# Shaping a nanobody against a GIY-YIG nuclease family protein

The target, a GIY-YIG nuclease family protein from the Terrabacteria group: MTEEAYTYIVRCADGSYYTGWSTDPERRLAAHNSGRGAAYTRARRPVRLVYVERLPTRSAAMRREQSIKRLSRRGKQRLIRAARDAQRGDDAKGG

The starting nanobody: QVQLVESGGGLVQPGRSLRLSCAASGYTDDILLAAWYRQAPGKQRELVASIIPTGSTSYADSVKGRFTISRDNGKNTVYLQMNSLKPEDTAVYYCNVNGNFYWGQGTQVTVSS

Co-folded model of the target and the binder:
């Protein structure tokens, strides 16, 4: 049985992006905003979730996190926009 | 400030069904991640089900095949359909969306003869 995990991006208060992974991303996101997350996000609270994907294993999520971290700021923005456009195409076309 | 309000819990006999709802009021961003958790007495809160924008879902092994998480398209509402309920499903159920800092009060589900 694989251990499913998530790779995510948050946008920090200063407009920067932070990429992470977690098996429990809701709890991890709450930790970031409570100041019990990473030092980077603690200094740049509040942070907002802007991207999330689920991977079939922790190893896959960690590799995906590393891949996303290597993207430029513009690369991250394109990833975020494409995911948002796919979601909007599915549920909010008429609105 | 986002507020989460869970509802739909109750006392039911084993084998019955309940449908839980989660309203996320005050929320202005897209819901990208939604999840249900439960906490039985003396236990830590555990992740039960999650859903992401692609419609991909994930479930705890103890509820696979019996519980279904869903959400209303473009809405601030998340659901948990719970079928074939068992006494071990007894807990307070909580939702969360996008890692909201504040949890709601939850909704009690009690499965008992």
């Amino acid at each position: 049985m694989t251990e499913e995990a998530y790779t995510y991006i948050v946008r920090c208060a200063d407009g920067s992006y932070y990429t992470g992974w977690s098996t429990d991303p809701e709890r991890r996101l709450a930790a970031h905003n409570s100041g019990r997350g990473a030092a980077y996000t603690r200094a740049r609270r509040p942070v907002r979730l802007v991207y999330v994907e689920r991977l079939p294993t922790r190893s896959a999520a960690m590799r995906r996190e590393q891949s996303i971290k290597r993207l430029s700021r513009r690369g991250k923005q394109r990833l975020i926009r494409a995911a948002r456009d796919a979601q909007r195409g599915d549920d909010a076309k008429g609105g | 400030q986002v507020q989460l309000v869970e509802s739909g819990g109750g006392l039911v006999q084993p084998g019955r069904s309940l449908r839980l709802s989660c309203a996320a009021s005050g929320y202005t961003d897209d819901i990208l991640l939604a999840a249900w958790y439960r906490q039985a007495p003396g236990k830590q809160r555990e992740l039960v089900a999650s859903i992401i924008p692609t419609g991909s879902t994930s479930y705890a092994d103890s509820v696979k095949g019996r519980f279904t998480i869903s959400r209303d398209n473009g809405k601030n509402t998340v659901y948990l359909q719970m079928n074939s309920l068992k006494p071990e499903d007894t807990a307070v159920y909580y939702c969360n969306v996008n890692g909201n800092f504040y949890w709601g009060q939850g909704t009690q589900v009690t499965v008992s003869s």

The site spans target helices bearing E26, R84 and Q87, and strands bearing Y6 and R48 to R54. All three binder CDR loops reach it, along with some framework residues. Numbering is sequential along each chain, not by an antibody scheme.

Every structure here is modelled, and every binding effect is computed rather than measured. Each mutant is made from the baseline, the best design so far, and replaces it only if predicted to bind better.

## Mutant 1

Is this binder improved by G99V and F101S in CDR3?

Prediction: It appears not; binding worsens.

In the baseline, binder G99 makes a backbone hydrogen bond with target E26, and binder F101 rests on target S34. The mutant cannot be placed reliably, so contacts cannot tell us which mutation hurts.

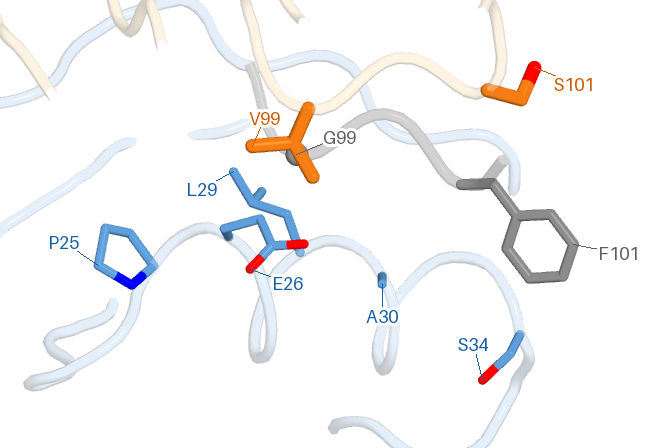
G99V and F101S near target E26 and S34, with old side chains gray, new ones orange and target residues blue. Here and below, any dashes link polar atoms that lie close in one sampled model; the text follows the consensus of the predictions, so the two can differ.

## Mutant 2

Is P53N, in CDR2, worth pursuing for binding?

Prediction: Yes, it binds far better and becomes the baseline.

Proline only leans against target Q87. Asparagine keeps that contact and adds a hydrogen bond, while binder L33 gains contact with target L49. An amide can pair with glutamine as a proline ring cannot, which plausibly explains the gain.

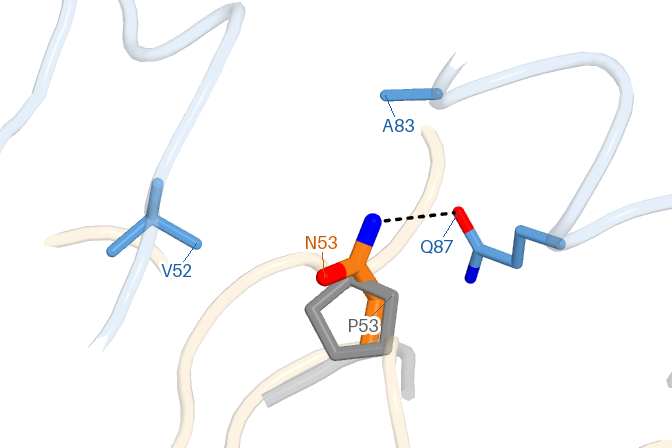
P53N beside target V52, A83 and Q87.

## Mutant 3

Would a mutant with L33I in CDR1 and N100S in CDR3 bind less well than the baseline?

Prediction: No, it would bind better, and both mutations stay.

Isoleucine covers target P25, E26 and L49 just as leucine does. Binder N100 grazes target E26 and A30, whereas serine has no lasting partner. Elsewhere, binder S56 gains a hydrogen bond to target Y6. Isoleucine's branching may fit better, but neither mutation is tested alone.

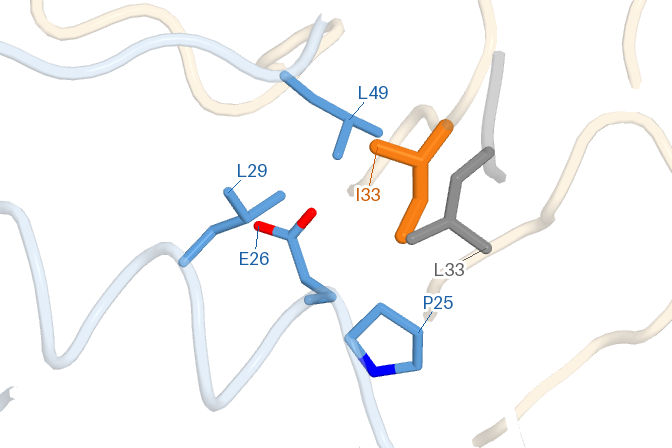
L33I beside target P25, E26 and L49.

## Mutant 4

Claim: T28S with I33L, both in CDR1, makes a better binder than the baseline. Agree or disagree?

Prediction: Disagree; it binds worse.

Binder position 28 loses its faint touch on target R88, while position 33 keeps its partners. The pose shifts: new contacts form with target E26 and R54, but binder Y37 loses its hydrogen bond to target E26, and binder L47 leaves target E26 and R27. Isoleucine again looks preferable, though a second mutation again clouds the comparison.

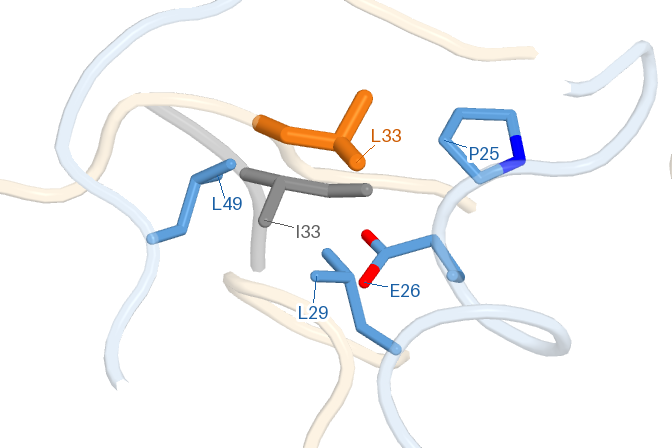
I33L beside target P25, E26 and L49.

## Mutant 5

Does L32Y, in CDR1, strengthen binding?

Prediction: No, binding gets much weaker.

Both side chains lie along target L49, V50 and Y51, but with tyrosine the nanobody shifts. Despite new hydrogen bonds elsewhere, binder I33 loses target L49, and binder L47 loses target E26 and R27. The ring is probably too bulky to sit here without displacing its neighbours.

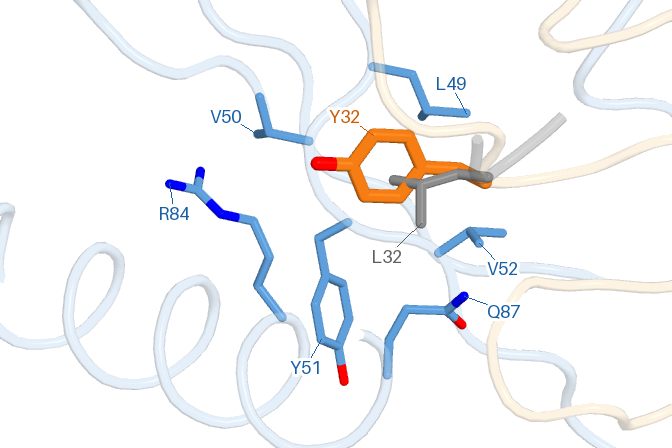
L32Y along target L49, V50 and Y51.

## Mutant 6

Is this binder improved by N98R in CDR3?

Prediction: It appears not; binding worsens sharply.

Binder N98 hydrogen-bonds to target L49, backbone to backbone. With arginine, no convincing pose emerges. A long, positive side chain may be hard to accommodate where the backbones approach so closely.

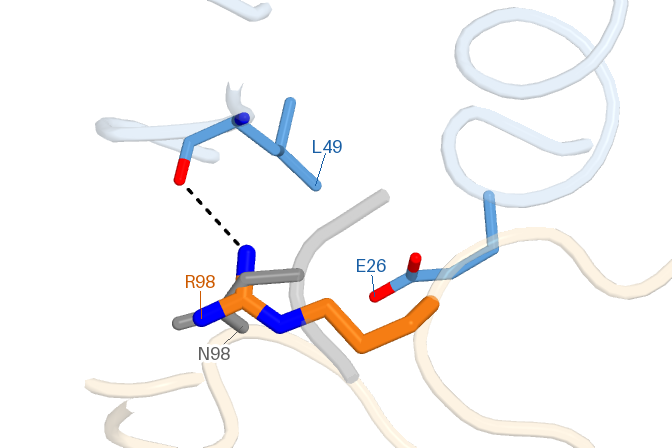
N98R near target E26 and L49.

## Mutant 7

Is D30P in CDR1, with F101P in CDR3, worth pursuing for binding?

Prediction: Yes, it binds better, and both prolines are carried forward.

Binder position 30 trades a salt bridge with target R88 for packing against target R84 and Q87. Binder position 101 keeps target P46 but lets go of target N33. Proline restricts backbone motion, so stiffer loops may repay the lost contacts, though we cannot divide the credit.

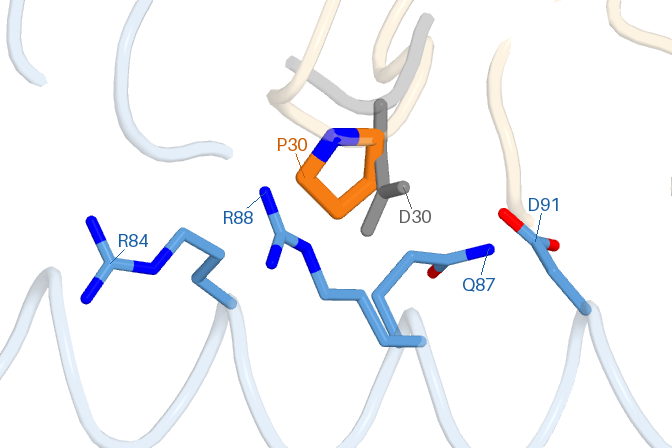
D30P beside target R84, Q87 and R88.

## Mutant 8

Would D29P, I52V and N98D, one in each CDR, give weaker binding than the baseline?

Prediction: No, binding would improve, and all three join the baseline.

Binder position 29 gives up its salt bridge with target R48 and merely brushes target R84 and R88. The smaller valine at binder 52 keeps target Y6 and V52 but loses P25. Binder D98 preserves the backbone bond to target L49.

Elsewhere, binder I31 gains a backbone hydrogen bond with target Q87, and binder L32 and P101 reach target V52 and R48, respectively. The benefit may lie in this closer overall fit.

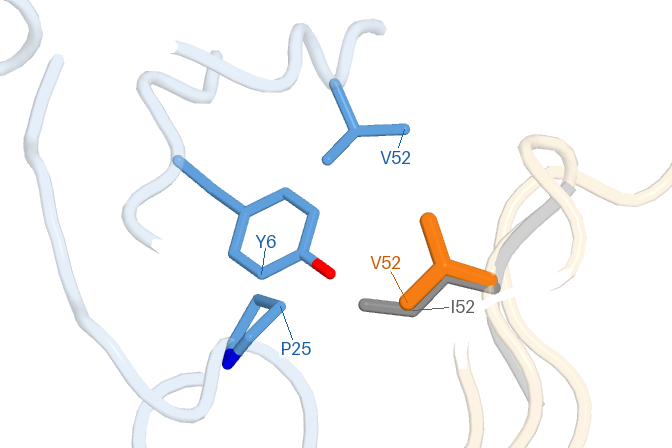
I52V beside target Y6, P25 and V52.

## Mutant 9

Claim: I33R with P101W makes a better binder than the baseline. Agree or disagree?

Prediction: Disagree; it binds far worse.

Binder I33 sits on target P25, E26 and L49, and binder P101 on target P46 and R48. The mutant finds no dependable pose. Arginine may suit the partly nonpolar patch poorly despite the nearby glutamate, or tryptophan may disturb CDR3.

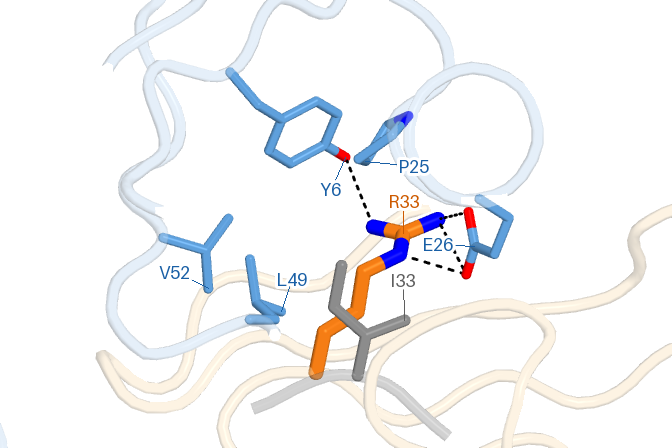
I33R near target P25, E26 and L49.

## Mutant 10

Do D98N and P101S strengthen binding?

Prediction: No, binding gets weaker.

Asparagine retains the backbone bond to target L49. Serine touches target P46 but no longer R48, and binder I31 loses its bond to target Q87. Either a looser CDR3 or the loss of negative charge could be responsible.

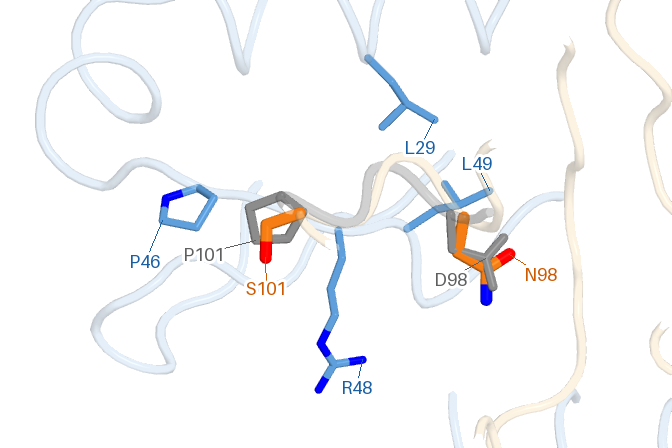
D98N and P101S beside target P46, R48 and L49.

## Mutant 11

Is this binder improved by S56Y in CDR2 together with D98K?

Prediction: It appears not; binding becomes much worse.

Binder S56 hydrogen-bonds to target E4 and Y6, and binder D98 to the backbone of target L49. The mutant's placement is too uncertain to show what replaces these bonds. Lysine echoes the earlier arginine, suggesting that long, positive residues suit 98 poorly, although tyrosine's bulk could also contribute.

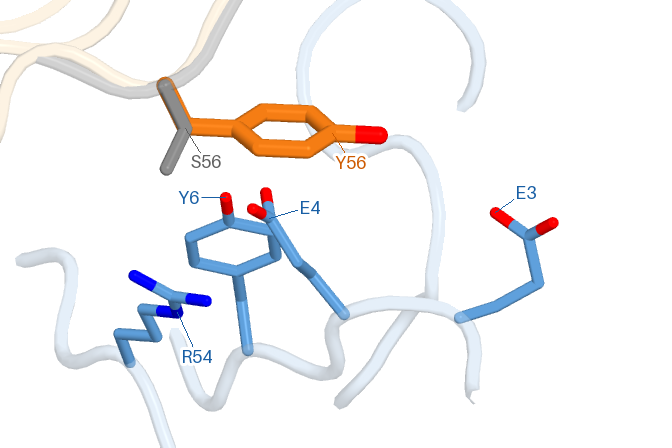
S56Y, overlaid on the baseline pose, near target E4, Y6 and R54.

## Mutant 12

Is A35T in CDR1, with N53F, worth pursuing for binding?

Prediction: No, it binds far worse.

Threonine adds hydrogen bonds to target E26, which alanine simply touches. Phenylalanine lies against target A83 and Q87 but cannot make asparagine's hydrogen bond. The nanobody shifts and gains some contacts, while binder T28 loses target R88 and binder P30 loses target R84 and R88. The new bonds apparently cannot offset the loosened hold on that helix.

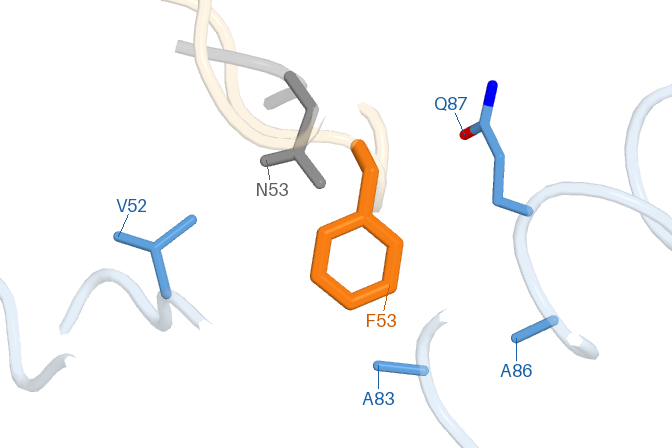
N53F beside target A83, A86 and Q87.

## Mutant 13

Would a mutant with I31S in CDR1 and N53H bind less well than the baseline?

Prediction: Yes, far less well.

Both original residues hydrogen-bond with target Q87, binder I31 by a backbone bond. The mutant yields no trustworthy pose. Disturbing two partners of one glutamine may be costly, but the contacts cannot settle the cause.

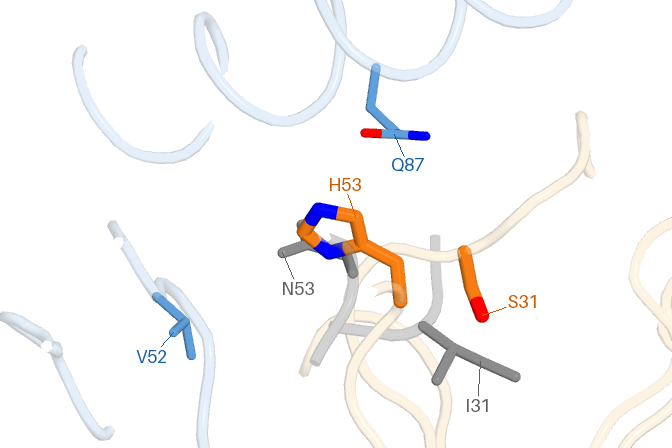
N53H and I31S near target V52 and Q87.

## Mutant 14

Claim: P30D with P101T makes a better binder than the baseline. Agree or disagree?

Prediction: Disagree; it binds worse.

Aspartate restores the salt bridge with target R88 and still touches R84, but loses Q87. Threonine keeps target P46 and loses R48. As in mutant 7, the proline pair comes out ahead, perhaps because loop shape matters more here than one charge pair.

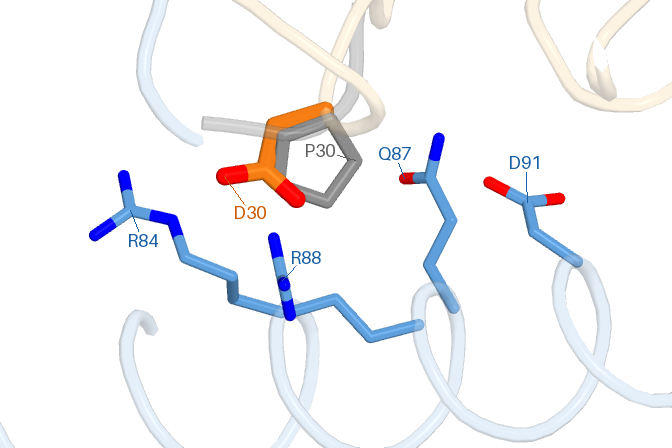
P30D beside target R84, Q87 and R88.

## Mutant 15

Do V52I and T54V, in the binder's CDR2, strengthen binding?

Prediction: No, binding weakens.

Isoleucine regains target P25. Binder T54 only skims target R54, while its replacement meets target V52 and E53, and binder R71 gains a salt bridge with target D91. However, CDR1 loses its backbone hydrogen bonds with target R88 and Q87, and binder L32 leaves target V52. Extra CDR2 packing seems to come at CDR1's expense.

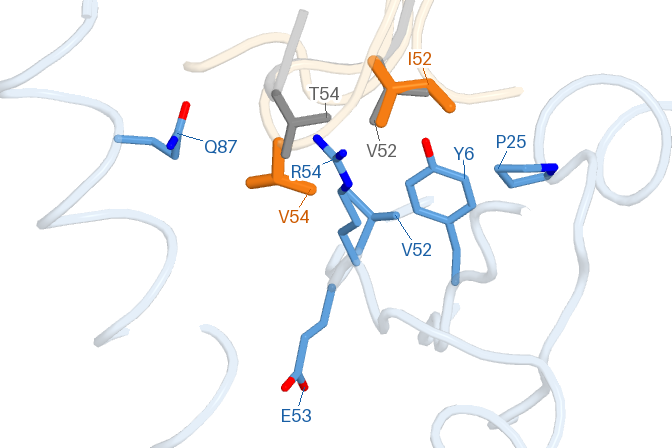
V52I and T54V near target Y6, P25, V52 and E53.

## Mutant 16

Is this binder improved by T28S, D98N and G99V?

Prediction: It appears not; binding worsens greatly.

The three positions keep their backbone hydrogen bonds with target R88, L49 and N33, respectively, and valine adds contact with target L29. Yet binder I31 loses its bond to target Q87, and binder P101 loses target R48. Both losses also accompany D98N in mutant 10, hinting at a role for aspartate, but they do not clearly explain so large a drop.

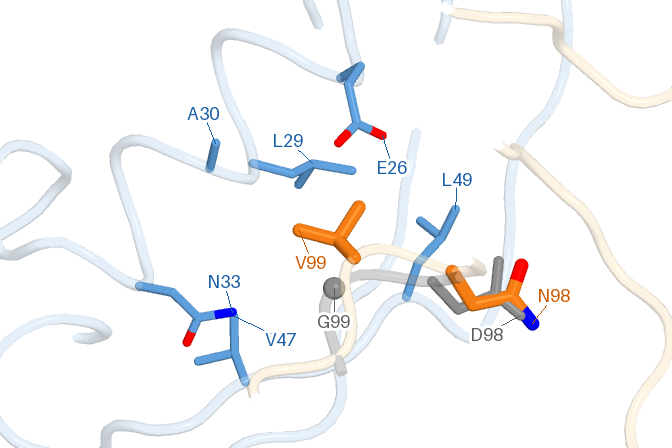
G99V and D98N near target L29, N33 and L49.

## What this target wants

The best design is mutant 8, predicted to bind far better than the start, with a confidently modelled interface. It carries D29P, D30P, L33I, I52V, P53N, N98D, N100S and F101P.

Its sequence: QVQLVESGGGLVQPGRSLRLSCAASGYTPPILIAAWYRQAPGKQRELVASIVNTGSTSYADSVKGRFTISRDNGKNTVYLQMNSLKPEDTAVYYCNVDGSPYWGQGTQVTVSS

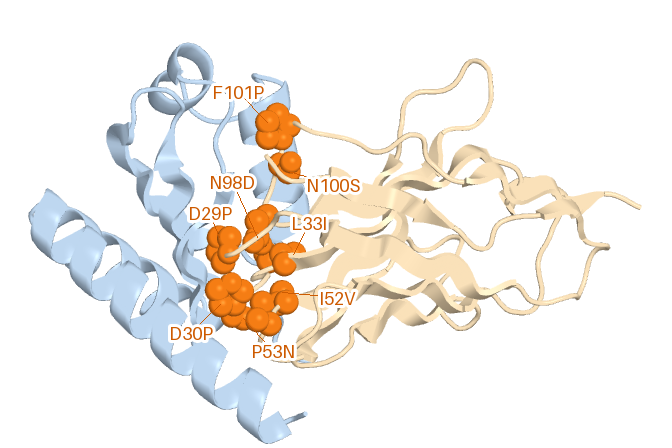
The final complex, with the target pale blue, the binder pale orange and side chains that differ from the start as orange spheres.

At the target helix bearing R84, Q87 and R88, the predictions favor a small hydrogen-bonding amide at binder 53, the only gain traced to a single mutation. Binder P30 packs alongside it, and T28 and I31 supply backbone hydrogen bonds.

Over the target's strands and P25, they favor modest aliphatic side chains at binder L32, I33 and V52, with the small, polar binder S56 reaching target E4 and Y6. Binder A35, Y37, L47 and S50 surround target E26. In CDR3 they favor aspartate at 98 against target L49, glycine at 99 by target N33, and proline at 101 on target P46 and R48.

The predictions argue most directly against tyrosine at binder 32 and long, positive residues at 98. Less certainly, because these mutations come in groups, they disfavor arginine at 33, aromatic rings at 53 or 56, valine at 99, and removing the prolines at 30 and 101.